# An antibody interface with a Neoehrlichia frataxin-like domain

## The starting complex

The starting design is an antibody Fv that sits across the helices and strands of a frataxin-like domain protein from Neoehrlichia. All structures and binding changes here are computational predictions, not experimental observations.

Target sequence: MVKSLSISQFQNLACESLNSLLFLIENADYNNVLECDSYEGLIKIASEKNEYVISKHDFSMQIWVSSPLSGSVRFSYDSDLKIWCNEAGCNLVEFIKKEMHLLFNIVI

Starting design: VH: EVQLVQSGAEVKKPGSSVKVSCKASGYDITDSLMHWVRQAPGQSLEWIGYIQPDNGKTDYNQKFKNRATLTVDNPTNTAYMELSSLRSEDTAFYYCVNHQNGNSYWGQGTLVTVSS VL: DIQLTQSPSTLSASVGDRVTITCRASESTILRALADYTWFQQKPGKAPKLLMYAADELQSGVPSRFSGSGSGTEFTLTISSLQPDDFATYYCQQLLGNRSSFGQGTKVEVK

The two are predicted to dock like this:
């Protein structure tokens, strides 16, 4: 009983989610240890030693995270729960919260 | 089940135009992009462009930008590709292609033959 | 404009061989993180068939002897043990901002 998003719904949700995530990270980076860049459909979060790239992928209708800790992790939108989930059942925001804490000691 | 059914083969003279239809079933075409791809006999695949049916946005391979026109008729769930100023090198199979949810659905192909 | 170059252009192999086909993109930018890489198989007289998407995801119903990988500008398709059904032409594709490019194809033929 999987309900597919339309391309427009996916594009809007993904871009909104990336923008919201960037906002949360930037506001939690009190010590300014990160440099964040935003492009359409992509955000980059970098320090001197580490780089995250988080991007939307229209073909698979996913958000992908390129993580220095976890490698490539991919999230699909669950329309019932209204969250982005990976195969392990972890949502995107919680995944990023955990890794920002582990790598940068940033508490979101 | 997603299906893309294209119009039949066409024989055209140089300088004329052709319009190939692609009727979708099993989904609403406004839900995803429609790509067009061609393949001359014995040759590689060549991307023509895409249309996003819900807002009419198009993008084209530079090679076709001034000769190809992609349109949709949303009530009939049908996409169209028109190619103008036909030449003999435009002889090819033309495919509509829908990528969605990690799948790729291809029409059966339409042979367009351009000859005097 | 991104060019995709496949290598080799033609490959002669025997049943049971390990086959690797390489696809290389002409540019490497931060925007390539938006790229989606797919692999298609095509037999004479038929439309292409999707084998792989997202560089390494196997399409449903495709045998597990097919695998994909890639990093940066280089992406590969591997057939771990070639079967008679696998003699075909293979195309890589890049989707970048929904613009598409195809490699020139690799014909895998019987030795």
């Amino acid at each position: 009983m999987v309900k597919s998003l339309s391309i427009s719904q996916f594009q809007n949700l993904a871009c909104e989610s990336l923008n919201s995530l960037l906002f949360l990270i930037e506001n939690a980076d009190y010590n300014n240890v990160l440099e964040c860049d935003s492009y359409e459909g992509l955000i980059k979060i970098a320090s001197e030693k580490n780089e995250y790239v988080i991007s939307k992928h229209d073909f698979s209708m996913q958000i992908w995270v390129s993580s220095p800790l976890s490698g490539s992790v991919r999230f699909s939108y669950d329309s019932d729960l209204k969250i982005w989930c990976n195969e392990a059942g972890c949502n995107l925001v919680e995944f990023i919260k955990k890794e920002m804490h582990l790598l940068f000691n940033i508490v979101i | 089940e997603v299906q893309l059914v294209q119009s039949g083969a066409e024989v055209k003279k140089p300088g004329s135009s052709v319009k190939v239809s692609c009727k979708a079933s099993g989904y609403d075409i406004t839900d995803s992009l429609m790509h067009w791809v061609r393949q001359a006999p014995g040759q590689s695949l060549e991307w023509i462009g895409y249309i996003q049916p819900d807002n009419g946005k198009t993008d084209y391979n530079q090679k076709f930008k001034n000769r190809a026109t992609l349109t949709v008729d949303n009530p009939t769930n049908t996409a169209y590709m028109e190619l103008s100023s036909l030449r003999s090198e435009d002889t090819a199979f033309y495919y509509c292609v829908n990528h969605q949810n990690g799948n790729s659905y291809w029409g059966q192909g339409t042979l367009v033959t351009v000859s005097s | 404009d991104i060019q995709l170059t496949q290598s080799p252009s033609t490959l002669s192999a025997s049943v049971g061989d390990r086959v690797t086909i390489t696809c290389r993109a002409s540019e490497s930018t931060i925007l390539r993180a938006l790229a989606d890489y797919t692999w298609f198989q095509q037999k004479p007289g038929k439309a292409p068939k999707l084998l792989m998407y997202a560089a390494d995801e196997l399409q449903s119903g495709v045998p597990s002897r097919f695998s994909g990988s890639g990093s940066g500008t280089e992406f590969t398709l591997t057939i771990s043990s070639l079967q008679p059904d696998d003699f075909a032409t293979y195309y890589c594709q890049q989707l970048l901002g929904n613009r598409s490019s195809f490699g020139q194809g690799t014909k895998v033929e019987v030795k």

Numbering runs sequentially along each chain. Antibody residues are labelled heavy or light, and unlabelled residues are the target's.

The heavy chain meets the target's N-terminal helix, where heavy D31, L33 and Q52 surround I7. Heavy H99 and several light-chain side chains converge on F59, in a short helix. CDR-L1 lies over the strands, while light D56 and E57 form salt bridges with R74. Each mutant is compared with its parent, the best design so far.

## The heavy-chain loops

Heavy D54V replaces a CDR-H2 aspartate that hydrogen-bonds to S8. If we introduce it, the prediction is much looser binding. No reliable bound structure emerges. Valine offers the serine hydroxyl no partner, which may destabilize this edge of the starting interface.

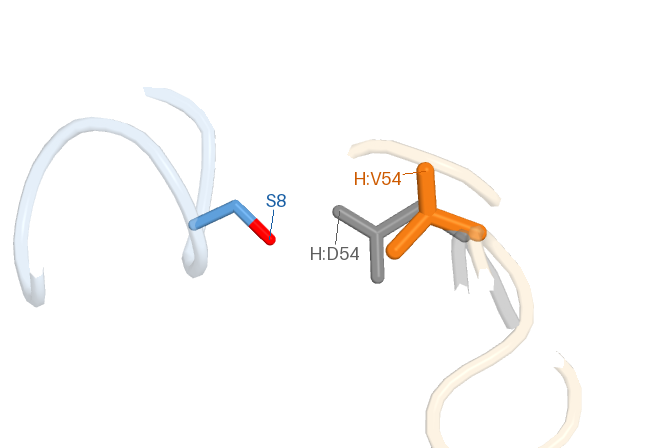
Heavy D54V is laid onto the parent's pose near S8, with the old side chain gray, the new one orange and the target blue. Dashes in these pictures mark polar contacts in a single prediction; some don't hold up in repeat predictions, and the text doesn't count them.

Heavy Q52L + light D56E changes a glutamine that rests on I7 and hydrogen-bonds to S8 and Q11, along with an aspartate paired with R74. Predicted affinity sinks far below the parent's, and the docking is uncertain. Leucine cannot make glutamine's hydrogen bonds, although the longer acid could share the blame.

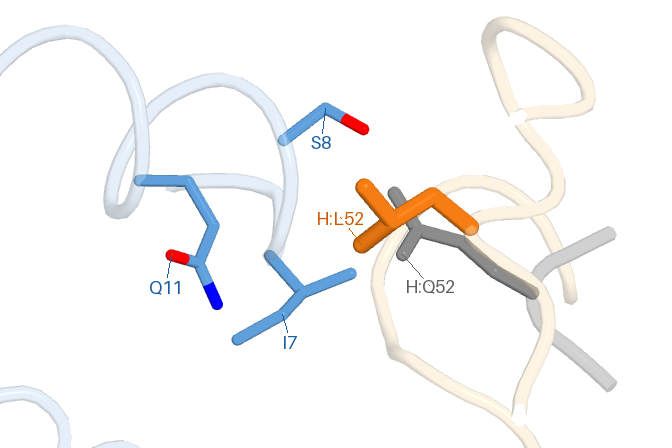
Heavy Q52L is shown with target I7, S8 and Q11.

Heavy Q100L alters a CDR-H3 residue that only grazes F59. Affinity is estimated to be close to the parent's. Leucine finds no lasting contact, so one marginal side chain seems to have replaced another.

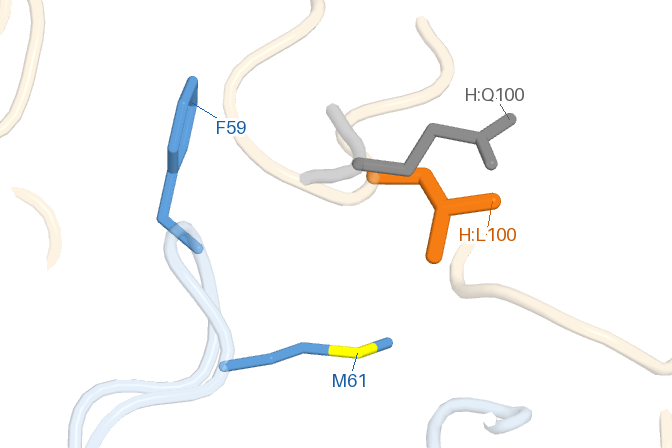
Heavy Q100L is shown with target F59 and M61.

## The light-chain surface and CDR-H2

Light I30W + A35L enlarges CDR-L1 residues that respectively lie against Y39 and K44 and brush H57 and W64. In the model, binding is impaired. The larger side chains reach no new partners, while light L34 loses G41 and light E57 approaches the like-charged E87. The added bulk may displace the light chain without improving its fit.

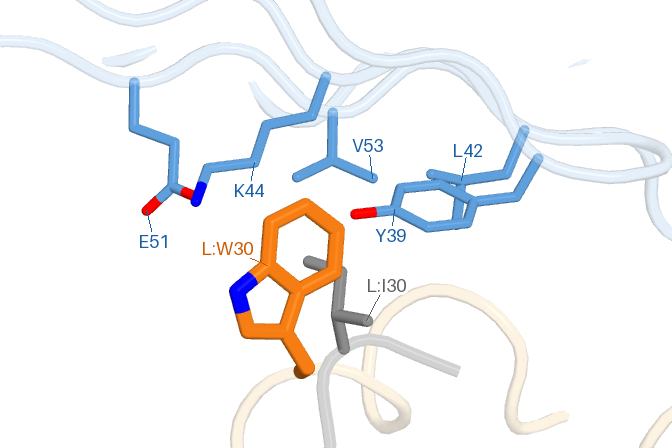
Light I30W is shown with target Y39, L42, K44, E51 and V53.

Light D36E + Y53F makes conservative swaps at residues that both touch F59. The computed outcome is a wash. Both retain F59, light E36 adds W64 and a hydrogen bond to the S60 backbone, and light F53 adds S60. Losses at Y39 and G41 may offset these gains.

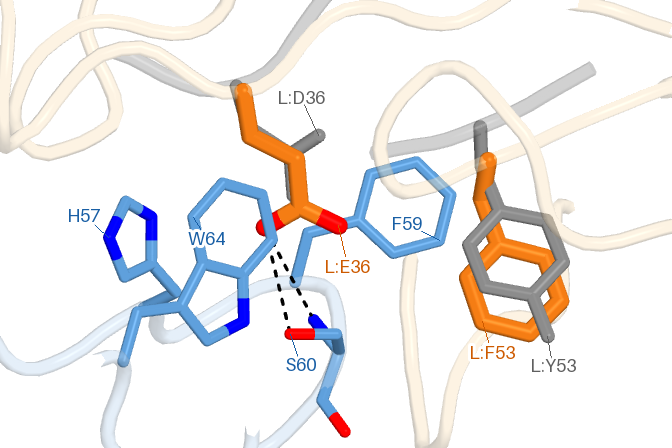
Light D36E + Y53F is shown with target H57, F59, S60 and W64.

Heavy Q52F alone replaces the glutamine serving I7, S8 and Q11. It is expected to weaken the complex severely, and no dependable pose results. Both nonpolar replacements at this position belong to poorly faring mutants, suggesting that the site favors a hydrogen-bonding side chain.

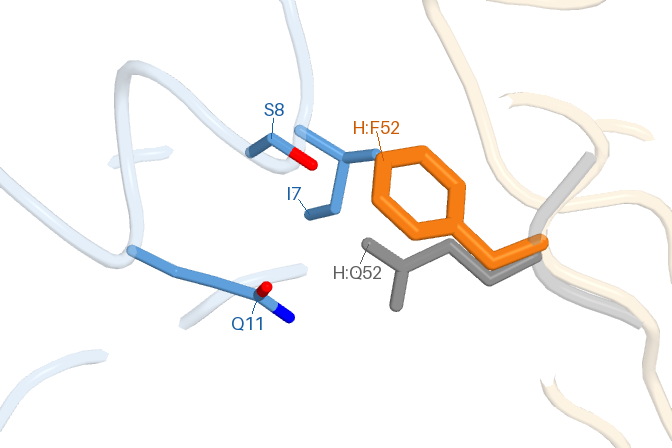
Heavy Q52F is laid onto the parent's pose near target I7, S8 and Q11.

Light A35N + D36Y changes the alanine skimming H57 and W64 and the aspartate against F59. With both swaps, we predict far looser binding. The model cannot place the antibody with confidence. Crowding is plausible, but neither swap can be singled out.

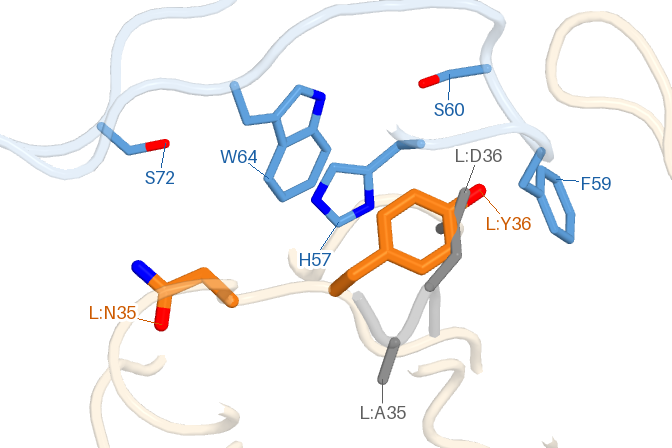
Light A35N + D36Y is shown with target H57, F59, S60, W64 and S72.

Light I30L + A55T alters the isoleucine on Y39 and K44 and a CDR-L2 alanine with no stable contact. Predicted affinity stays roughly level with the parent's. Light L30 lets go of the target, light T55 just reaches R74, and other CDR-L1 contacts lapse. The contacts do not explain why this costs so little.

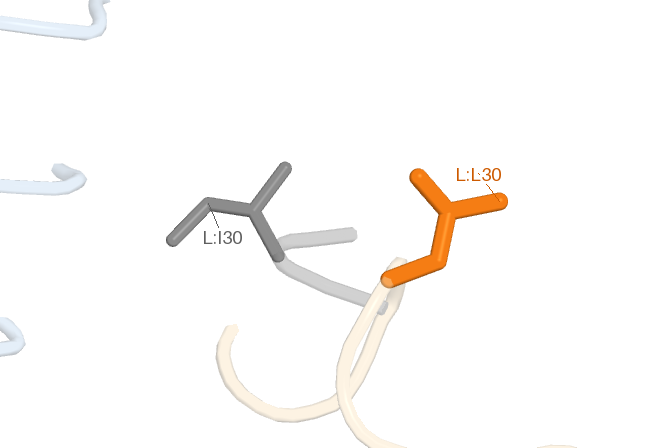
Light I30L is shown with the old binder laid onto the new pose and no target residue close enough to draw.

## CDR-H3 and the neighbors of F59

Heavy Q100Y revisits the glutamine at the fringe of F59. Affinity is estimated to be higher than that of the parent, still the starting design, and this mutant takes its place. Tyrosine nestles against S6, I7, D58 and M61 and hydrogen-bonds to the backbone of L5, S6 and I7. Heavy N101 also gains a backbone bond to F59. A long ring with a polar tip apparently bridges the two helical patches as neither glutamine nor leucine does.

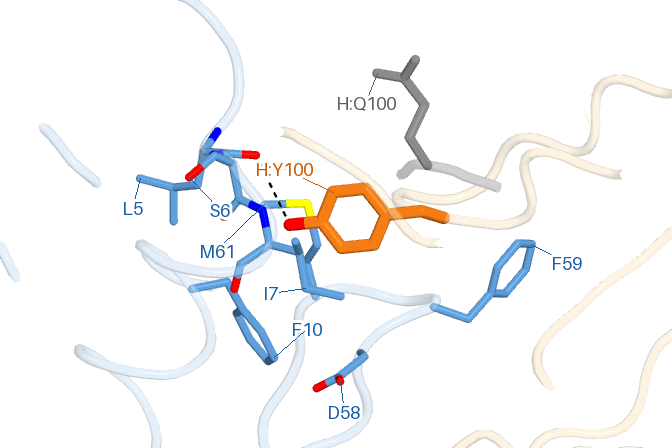
Heavy Q100Y is shown with target L5, S6, I7, F10, D58, F59 and M61.

Light D36I replaces an aspartate that, in the new parent, leans on W64. Modelled binding is impaired. Isoleucine touches both H57 and W64, but heavy Y100 loses its backbone bonds to S6 and I7. The branched side chain may nudge the antibody enough to loosen that distant anchor.

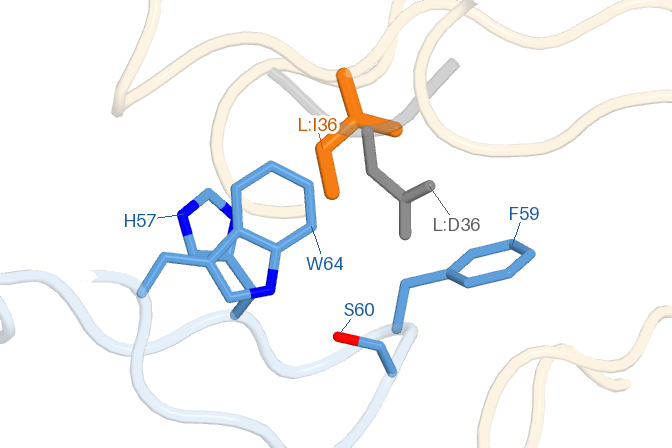
Light D36I is shown with target H57, F59, S60 and W64.

Heavy Y100L + light D36I combines that swap beside W64 with removal of the tyrosine spanning L5 to I7, D58 and M61. The predicted outcome is a large loss. The pose shifts, and heavy L100 holds no persistent contact. Since light D36I alone does less harm, the missing tyrosine probably accounts for the difference.

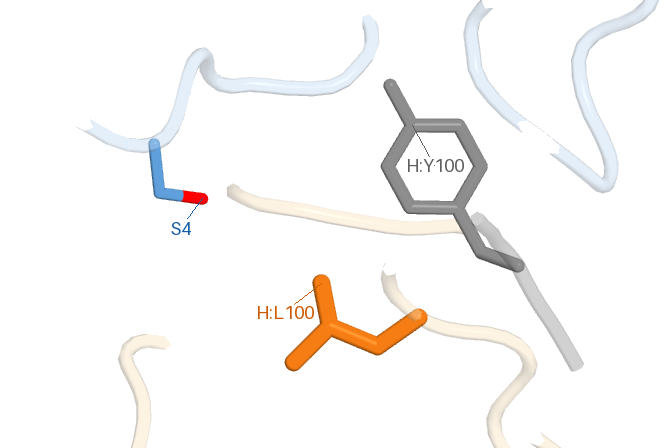
Heavy Y100L is shown near target S4, with the old binder laid onto the new pose.

Heavy N101G + light G97L changes an asparagine engaging S4, M61 and the F59 backbone, plus a CDR-L3 glycine without a regular partner. The pair is expected to strengthen the complex, and it is carried forward. Heavy G101 keeps the backbone bond, light L97 lightly meets S55, and heavy D54 releases S8, a bond this design can evidently spare. Glycine may let CDR-H3 settle closer, but the contacts do not explain the gain or divide it between the swaps.

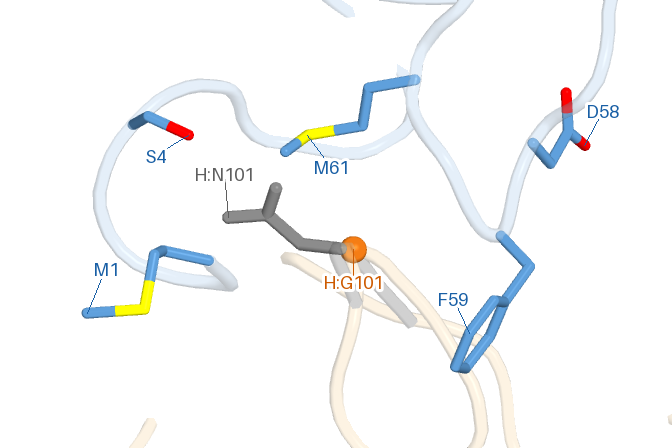
Heavy N101G is shown with target M1, S4, D58, F59 and M61.

Light L31D + Y53W replaces a leucine on L42 and a framework tyrosine on F59. Introducing them gives tighter predicted binding, and this mutant becomes the parent. Light W53 spreads across H57, F59, S60 and W64, while light D31 largely withdraws from L42 and light L97 moves onto it. The broad indole plausibly suits this aromatic patch, though its contribution is not isolated.

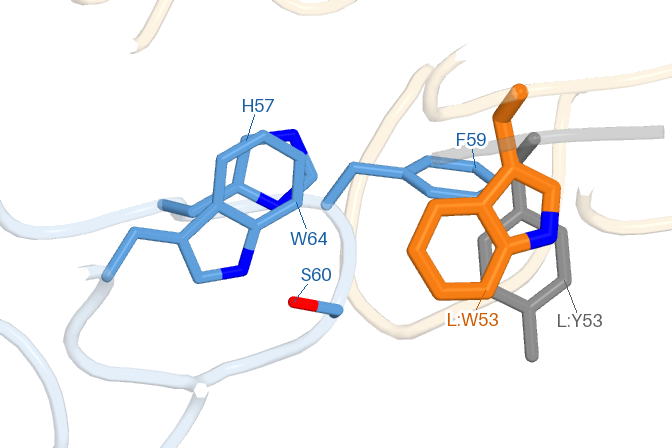
Light Y53W is shown with target H57, F59, S60 and W64.

Heavy G102L + S104R enlarges a glycine backbone-bonded to F59 and a serine just within its reach. Computed affinity falls below the parent's. Both new side chains touch F59, yet the glycine's bond disappears, as do the heavy Y100 bond to I7 and the light L50 contact with F59. Bulk here probably disrupts a close fit.

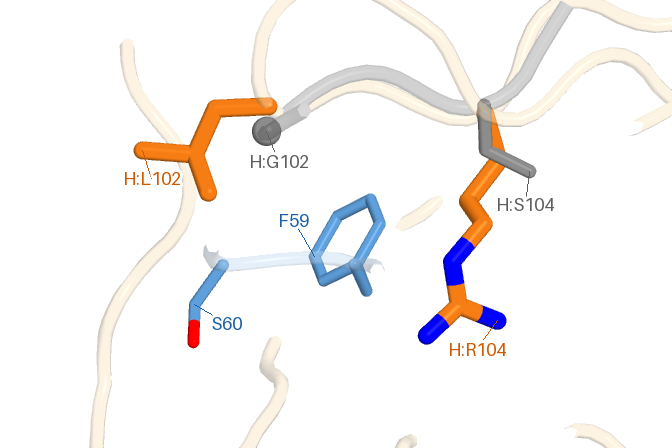
Heavy G102L + S104R is shown with target F59 and S60.

Heavy S32N + light A54Y changes a serine skirting I7 and an alanine against W64. Affinity is estimated to be far lower than the parent's. Heavy N32 brushes I7 and M61, and light Y54 keeps W64 and hydrogen-bonds to S60. However, the pose moves and heavy Y100 loses its bonds to L5 and S6. Either larger residue could be levering the antibody out of place.

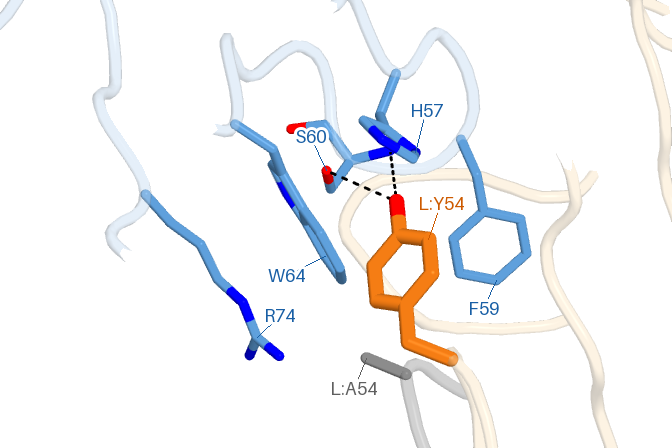
Light A54Y is shown with target H57, F59, S60, W64 and R74.

Heavy Y100R exchanges the tyrosine between I7 and M61 for a flexible cation. Predicted binding is badly impaired. Arginine hydrogen-bonds to S4 but reproduces none of the tyrosine's contacts, and light D36 loses its hold on H57. Length and hydrogen-bonding capacity seem insufficient without the ring.

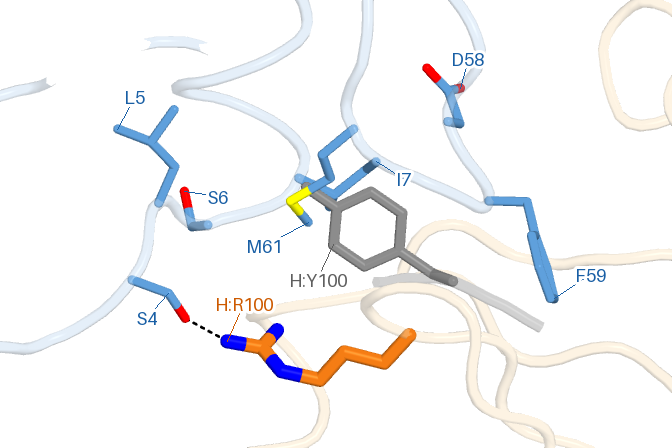
Heavy Y100R is shown with target S4, L5, S6, I7, D58, F59 and M61.

## The interface as a whole

The best design carries heavy Q100Y + N101G and light L31D + Y53W + G97L. Its modelled interface is confident, and its predicted binding is far better than the starting design's.

Final design: VH: EVQLVQSGAEVKKPGSSVKVSCKASGYDITDSLMHWVRQAPGQSLEWIGYIQPDNGKTDYNQKFKNRATLTVDNPTNTAYMELSSLRSEDTAFYYCVNHYGGNSYWGQGTLVTVSS VL: DIQLTQSPSTLSASVGDRVTITCRASESTIDRALADYTWFQQKPGKAPKLLMWAADELQSGVPSRFSGSGSGTEFTLTISSLQPDDFATYYCQQLLLNRSSFGQGTKVEVK

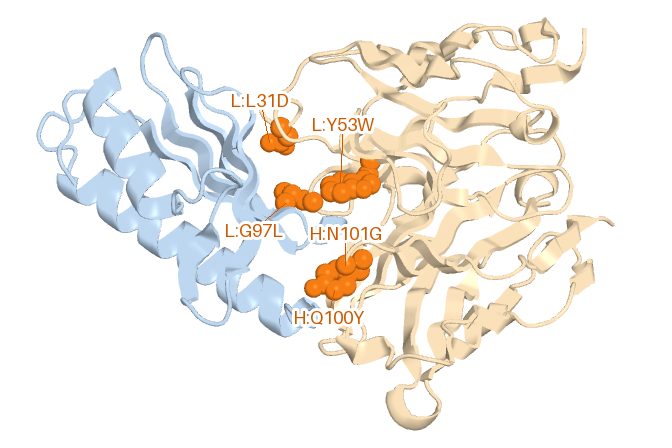
The final complex is shown with the target pale blue, the binder pale orange and the side chains that differ from the start as orange spheres.

The predictions favor a binder that links the target's N-terminal helix to the patch around F59. The clearest preference is tyrosine at heavy 100, lying between I7 and M61 and bonding to exposed target backbone. Beside it, the best design has glycines at heavy 101 and 102, whose backbones meet F59, and a polar glutamine at heavy 52 for Q11. On the light chain, it pairs tryptophan at 53 with F59 and W64, aspartate at 36 with H57, and leucines at 34 and 97 with the strands and the adjoining loop. Light E57 with R74 and heavy K57 with E40 supply salt bridges.

The predictions disfavor leucine or arginine in place of heavy Y100, nonpolar residues at heavy 52 or 54, and isoleucine at light 36. On the evidence of paired swaps, they also discourage bulk at heavy 32, 102 and 104 and at light 30, 35 and 54. Extra local contact appears unhelpful when it pulls heavy Y100 away from the target backbone.